Antibody replacements against a DUF5659 protein

The target is a DUF5659 domain-containing protein from a Thorarchaeota archaeon, possibly just one domain of it.

Target sequence: MESYKTSDIVLAAYLRLSGCQIIGIEKEGRQGTFVFASVDESLIRTFGLGNATVEPVAFHGAIRQLTTSVRLVDA

Starting antibody Fv: VH: EVQLVESGGGLVQPGGSLRLSCATSGFTGPVLFMSWVRQPPGKALEWLGFINDVLGDVTTEYSASVKGRFSISRDNSQSILYLQMNTLRAEDSATYYCARAKTPFNPLDYWGQGTSVTVSS VL: DIVMTQSPSSLAVSAGEKVTMSCKSSQSLFNKLHQKNLLAWYQQKPGQSPKLLIYWASTRYSGVPDRFTGSGSGTDFTLTINGVQAEDLAVYYCKQFNYLSTFGGGTKLELK

Backbone model:
Amino acid sequence: MESYKTSDIVLAAYLRLSGCQIIGIEKEGRQGTFVFASVDESLIRTFGLGNATVEPVAFHGAIRQLTTSVRLVDA
Amino acid sequence: EVQLVESGGGLVQPGGSLRLSCATSGFTGPVLFMSWVRQPPGKALEWLGFINDVLGDVTTEYSASVKGRFSISRDNSQSILYLQMNTLRAEDSATYYCARAKTPFNPLDYWGQGTSVTVSS
Amino acid sequence: DIVMTQSPSSLAVSAGEKVTMSCKSSQSLFNKLHQKNLLAWYQQKPGQSPKLLIYWASTRYSGVPDRFTGSGSGTDFTLTINGVQAEDLAVYYCKQFNYLSTFGGGTKLELK
């Protein structure tokens, strides 16, 4: 497993709920990029194939947490 | 105005323990990545360890020189950084600084003024 | 641990001269994910806390004068001061921050 980053908030929330550890939040202008310590490539593949599933309330919370964190970090 | 202020330094006997504090203020956002750095009198800077706390995902790491004896933590508000120092030795005598980075891939850009620790009989 | 070696340990120059100092790492500092060398330079004046000068090997920190230039990549890095001024008297440290950080031993700059 390797370090991974994405600015796709939906993918980032899926990865967080799947147990991937966030180690940084990078900001360019208003766009945030989430850096994960390591991500199993199978999670990326599952997401890309449309096979990812989440618990809806937890997913909504993860989205809000991630969007709030981007707004709060220094640009 | 951004400030980092260390406190808790002093004189301690070998084998003793001491806890340093680093109060943070003036940042517009959460302070997620922090390090401790020390400098013995007249010697080079030595990095001691970091804490990275992103949305409750906490990682700490330490230099080999202090691993197992020192620990880094934060209070629940994330406004105070701690360095717990156990089993102190004479070579731990130094000025101790706290410092912040935006992420693990950014440099330490804000530093405190330091607090002095002397380990002596 | 990544070992950082700075040279020279000290040097003396006249005001207005160009100064270069070296920092070498035992391993490459290039981070593929970020496409950056995780190397910073710090200035420490007597009795003061260190101050950031250069990061990512060549990016000047805000407020740092143009006379300070960082260069290099991989394992070999250089700090250049083009036109040294009296206020530049300090010890200069390089630091790698590829996960576990290490400082170099420092280069002390003195004016003749």

The site spans strands (including K5, I23 to E26 and V35), helices (including R16, Q65, S69 and L72) and loops (S3, C20 to I22 and V73 to A75). Target residues have no prefix, while H: and L: mark the antibody's heavy and light chains, each numbered sequentially.

All structures and effects on binding here come from computation, not measurement. Each design modifies the working design, the best so far.

1. L:Q35, in CDR-L1, has no stable contact with the target. What does L:Q35E do? Prediction: The design is more likely to bind, by the model, and becomes the working design. The glutamate makes no lasting contact either, so contacts do not explain the gain.

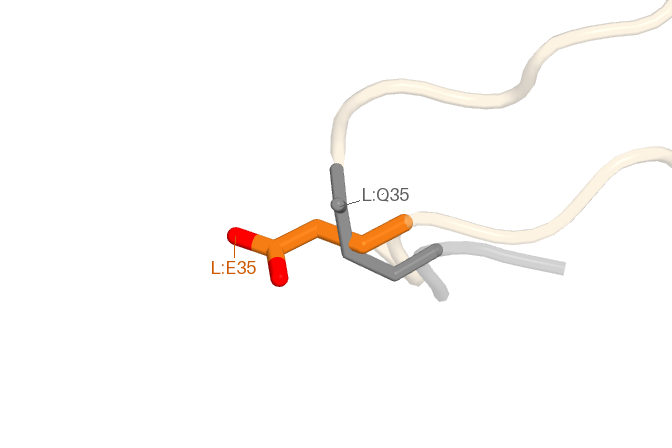
L:Q35E, with the old side chain gray and the new orange; target residues, blue in other close-ups, are too distant to draw. The close-ups each come from a single predicted structure, whose polar contacts are dashed; a bond that most other predictions lack is treated as absent in the text.

2. In CDR-H2, H:V54 rests against I22, I23 and I25, while H:D57 forms a salt bridge with R16, touches Q21 and hydrogen-bonds to the I22 backbone. How does H:V54Y/H:D57Y fare? Prediction: It is expected to bind far more weakly. The model finds no reliable pose. Two large rings may crowd the site, and the charge facing R16 is gone.

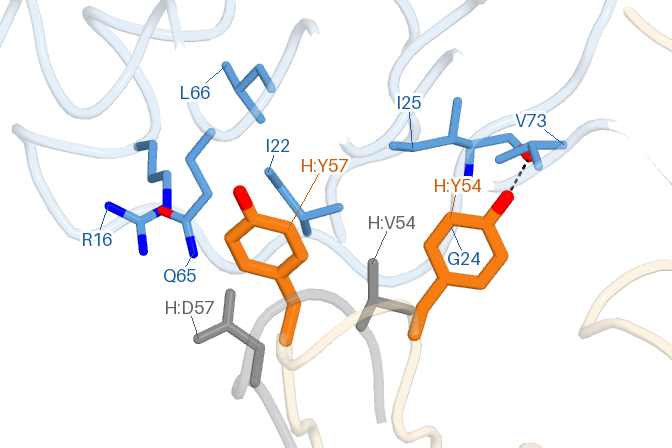
H:V54Y/H:D57Y near target R16, I22, I25 and Q65.

3. Neither H:F33 in CDR-H1 nor L:N31 in CDR-L1 consistently touches the target. What follows from H:F33H/L:N31D? Prediction: The design is predicted to bind more tightly, and both replacements join the working design. Neither new residue makes a stable contact, so the cause, and each one's share, is unclear.

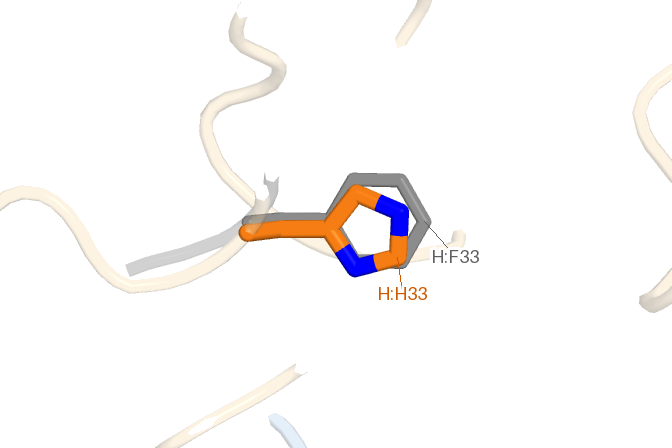
H:F33H, with no target residue near enough to draw.

4. H:V54 lies against the target's isoleucines and H:D57 engages R16, Q21 and I22. What if H:V54I/H:D57E adds a carbon to each? Prediction: Binding is much less likely, by the model. The isoleucine also reaches G24. The glutamate keeps the salt bridge but loses Q21 and the I22 backbone, and H:P30 leaves V73. Preserving charge and hydrophobicity seems insufficient when the fit changes.

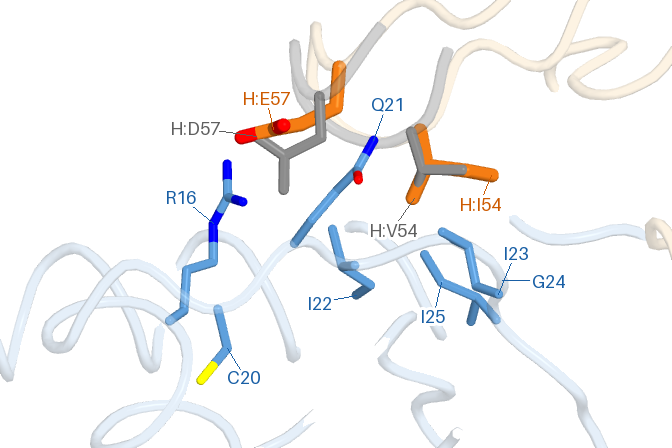
H:V54I/H:D57E with target R16 and C20 to I25.

5. H:F105, in CDR-H3, lies on I23 and V35. What is the effect of H:F105I? Prediction: The design is predicted to bind far more weakly. No dependable pose emerges. A smaller, branched side chain probably cannot cover this hydrophobic strand surface as the flat ring does.

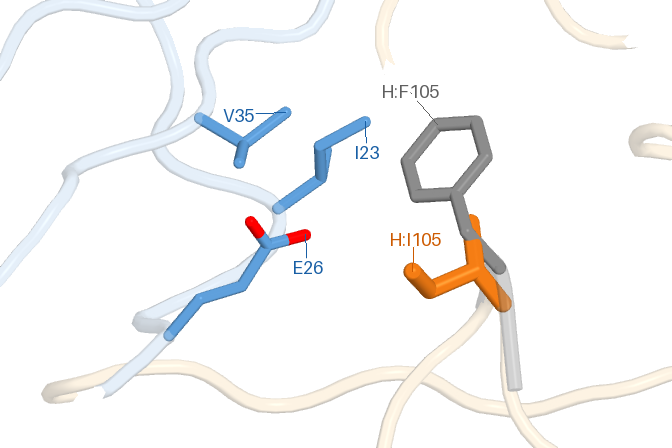
H:F105I with target I23, E26 and V35.

6. L:H34, in CDR-L1, leans on E26 and hydrogen-bonds to it. How does L:H34N compare? Prediction: By the model, it is much less likely to bind. The asparagine touches K5 instead. Heavy-chain contacts form with D74 and G24, but H:P30 loses V73, and H:L55 loses S69 and its hydrogen bond to R16. Asparagine may be too short to hold E26, letting the antibody shift.

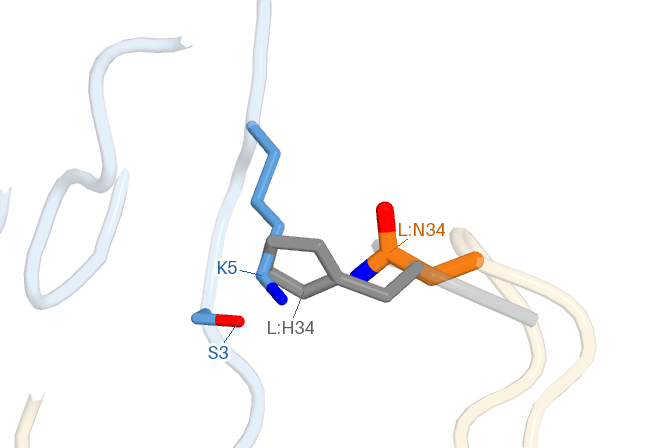
L:H34N with target S3 and K5, the old binder overlaid on the new pose.

7. H:N52, in CDR-H2, hydrogen-bonds to the I23 backbone. What happens with H:N52Q? Prediction: The model has it binding far more weakly. The antibody cannot be placed with confidence. Since a strand backbone has little freedom to adjust, the longer side chain may put its amide out of position.

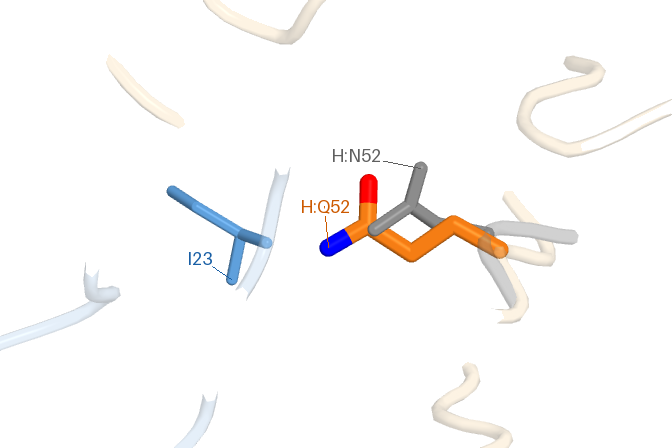
H:N52Q with target I23.

8. H:V54 touches I22, I23 and I25. What does H:V54I do alone? Prediction: The design is expected to bind much more weakly. The isoleucine adds G24, H:V31 gains I25 and V73, and H:L55 trades S69 for I25, while H:D57 loses its bond to the I22 backbone. The added bulk seems to displace the loop, at a cost that extra contacts do not repay.

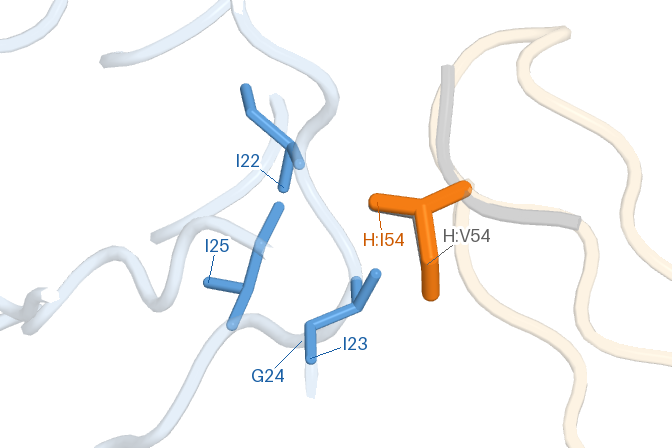
H:V54I with target I22 to I25.

9. H:D57 engages R16, Q21 and I22, and L:L33 in CDR-L1 lies along S3, Y4 and K5. How does H:D57E/L:L33F fare? Prediction: It is far less likely to bind, by the model. The glutamate retains only R16 and the phenylalanine only K5. L:Y99 gains M1 and I23, while H:L55 loses S69. Either enlargement could spoil the fit.

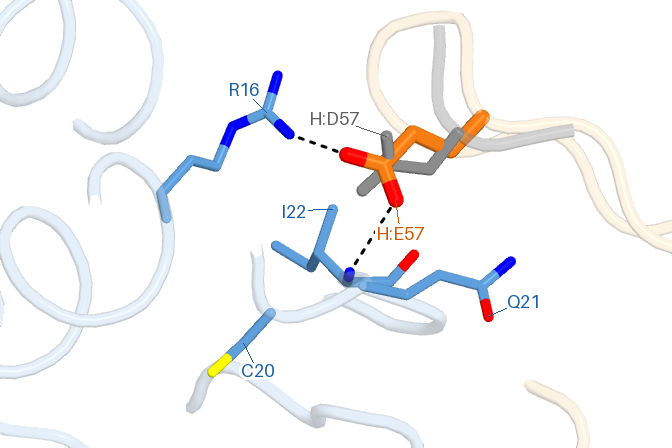
H:D57E with target R16 and C20 to I22.

10. L:L33 covers S3 to K5. What does L:L33W bring? Prediction: The design is predicted to bind much more weakly. The tryptophan touches K5, T6 and T33, L:D31 forms a salt bridge with K5, and CDR-H3 gains G24 and S3. The large ring probably cannot occupy leucine's place beside S3 and Y4.

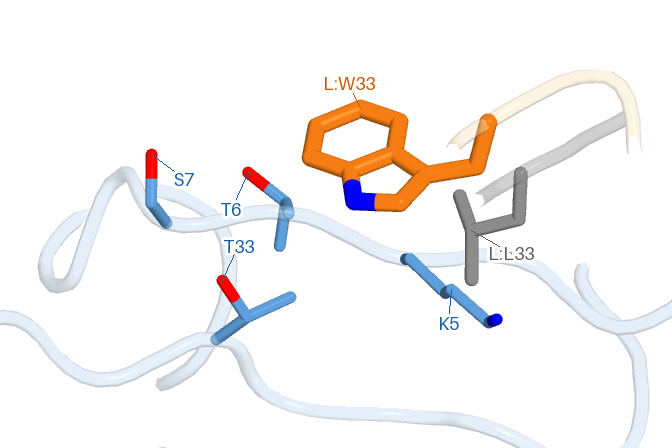
L:L33W with target K5, T6, S7 and T33, the old binder overlaid on the new pose.

11. L:E35 in CDR-L1 and L:Y99 in CDR-L3 both lack stable target contacts. What about L:E35Q/L:Y99N? Prediction: Modelled binding is about the same, and the working design keeps L:E35 and L:Y99. Neither new residue engages the target. Undoing the first replacement shows no clear cost here, although the accompanying one could mask it.

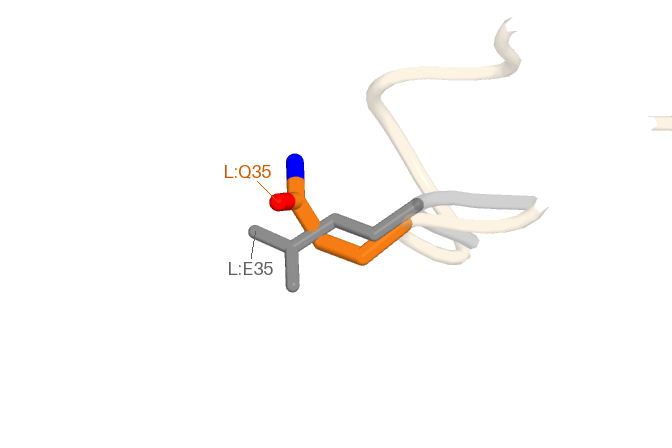
L:E35Q, with no target residue near enough to draw.

12. H:L55, in CDR-H2, nestles among R16, Q65 and S69, its backbone hydrogen-bonded to R16. How does H:L55Y compare? Prediction: The model makes it much less likely to bind. The tyrosine touches I25 and S69 and bonds to the S69 backbone, but leaves R16 and Q65. H:P30 also loses L72 and V73, suggesting that the ring is too large and unsettles the neighboring loop.

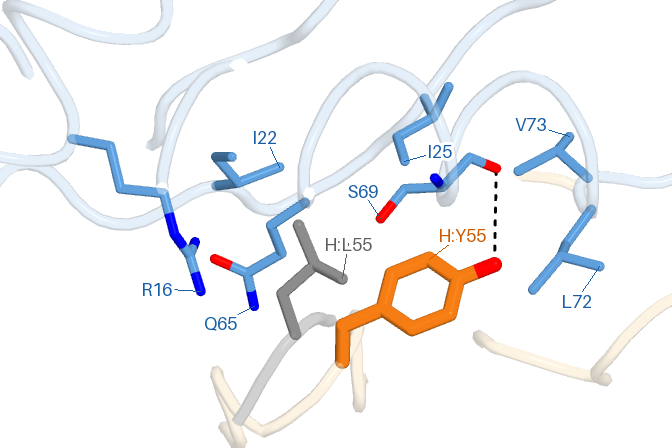
H:L55Y near target R16, I25, Q65 and S69.

13. H:T28, in CDR-H1, hydrogen-bonds to D74. What does H:T28R do? Prediction: Computed binding is essentially unchanged, and the replacement is not kept. The arginine only grazes L72 and D74, with no salt bridge. This position may be tolerant because other antibody residues also hold D74.

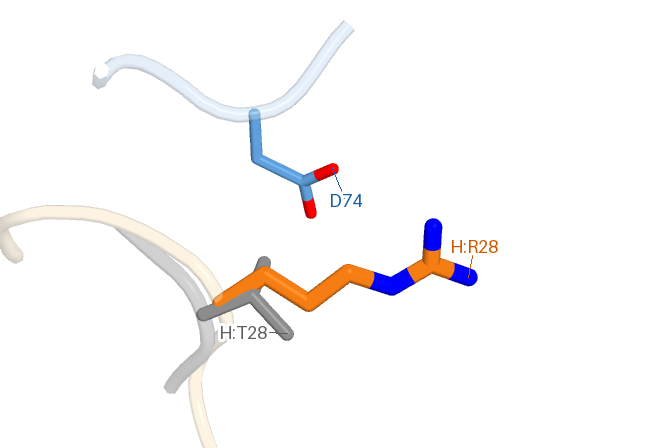
H:T28R with target D74.

14. The backbone of H:G29 in CDR-H1 hydrogen-bonds to D74, and H:K102 in CDR-H3 bonds to the A75 backbone. What follows from H:G29K/H:K102D? Prediction: The design is expected to bind far more weakly. Its pose is uncertain. Losing glycine may strain the loop, or aspartate may repel the target's acidic end; the pair cannot separate these effects.

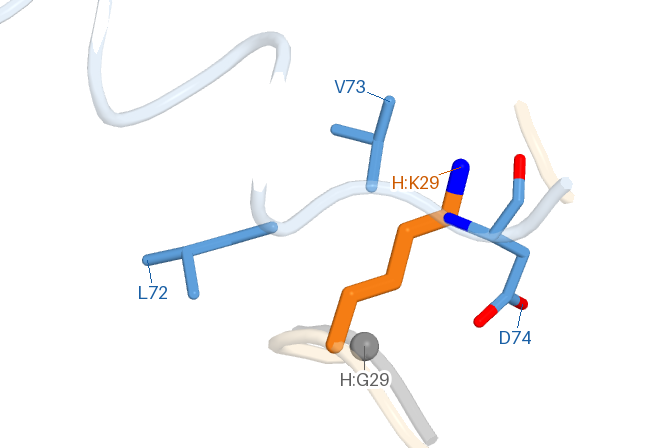
H:G29K with target L72 to D74, the variant overlaid on the earlier design's pose.

15. H:L55 sits against R16, Q65 and S69. What is the effect of H:L55G? Prediction: Binding is far less likely, by the model. No trustworthy pose results. Glycine could still offer the backbone hydrogen bond, so leucine's packing, or its restraint on the loop, probably matters.

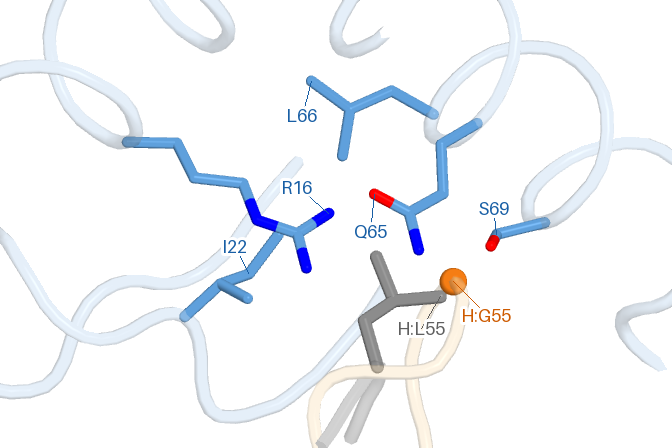
H:L55G with target R16, I22, Q65, L66 and S69.

16. H:D57 holds R16, Q21 and I22, while H:K102 reaches A75. How does H:D57Q/H:K102P fare? Prediction: It is predicted to bind much more weakly. The model settles on no reliable arrangement. Glutamine cannot form the salt bridge, and proline removes lysine's amine and may bend CDR-H3; either could be responsible.

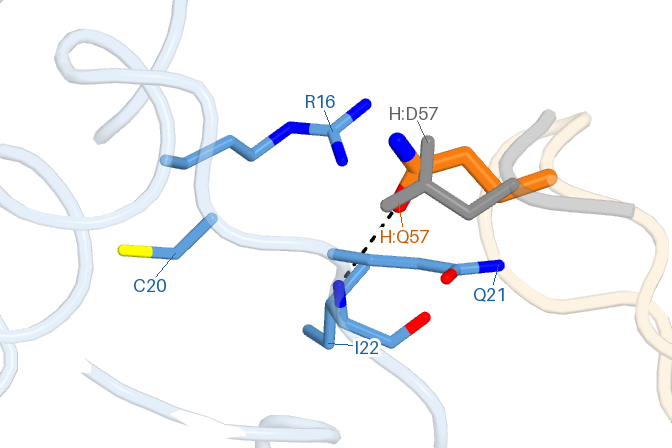
H:D57Q with target R16 and C20 to I22.

17. L:L33 touches S3, Y4 and K5. What does L:L33F do alone? Prediction: The model has it binding far more weakly. The phenylalanine touches K5 and T33. CDR-H3 gains G24 and S3, L:H34 gains K5, and H:L55 loses S69. As with tryptophan, a ring seems to fit poorly beside S3 and Y4.

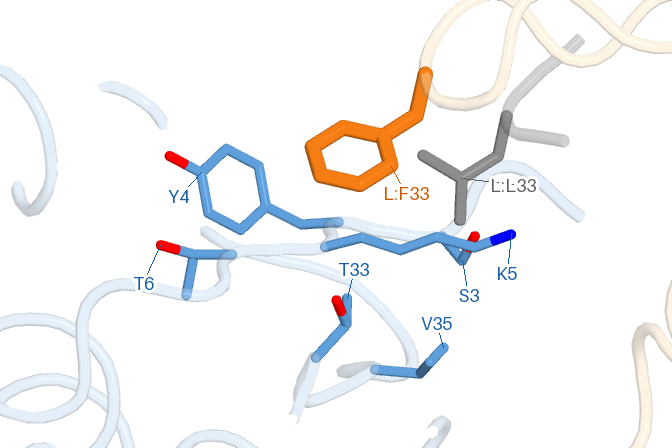
L:L33F with target S3 to T6, T33 and V35.

The best design overall is design 3, carrying H:F33H/L:N31D/L:Q35E. It is predicted to bind far more tightly than the starting antibody, with moderate confidence in the modelled interface.

Final sequence: VH: EVQLVESGGGLVQPGGSLRLSCATSGFTGPVLHMSWVRQPPGKALEWLGFINDVLGDVTTEYSASVKGRFSISRDNSQSILYLQMNTLRAEDSATYYCARAKTPFNPLDYWGQGTSVTVSS VL: DIVMTQSPSSLAVSAGEKVTMSCKSSQSLFDKLHEKNLLAWYQQKPGQSPKLLIYWASTRYSGVPDRFTGSGSGTDFTLTINGVQAEDLAVYYCKQFNYLSTFGGGTKLELK

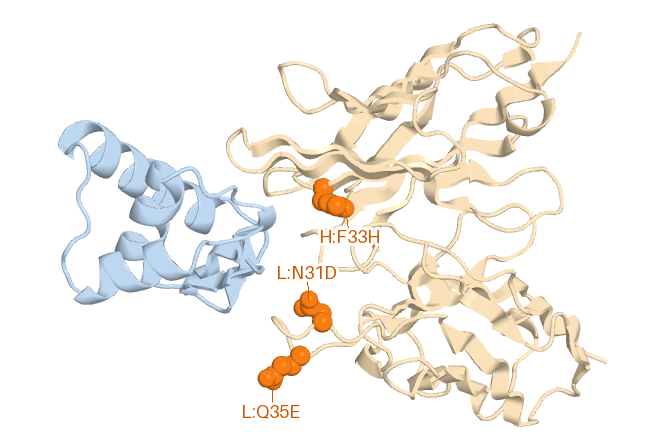
The final complex, with the target pale blue, the binder pale orange and side chains that differ from the start as orange spheres.

Against this target, the predictions favor a closely fitted CDR-H2: short polar side chains at H:N52 and H:D57 for the target's backbone, a negative charge at H:D57 for R16, compact H:V54 on the isoleucines, and aliphatic H:L55 against the helices. They also favor aromatic H:F105 over I23 and V35, leucine at L:L33 along S3 to K5, and L:H34 bonded to E26. H:G29, H:P30, H:R100 and H:K102 hold the target's C-terminal end, though none is tested alone.

The predictions disfavor lengthening H:N52, enlarging H:V54, removing the H:L55 side chain or the H:F105 ring, and placing rings at H:L55 or L:L33. Even conservative replacements, and those that add contacts, can be costly. The predicted gains come from polar or acidic replacements in CDR-H1 and CDR-L1, at positions without stable target contacts, that leave the contacting residues as they are.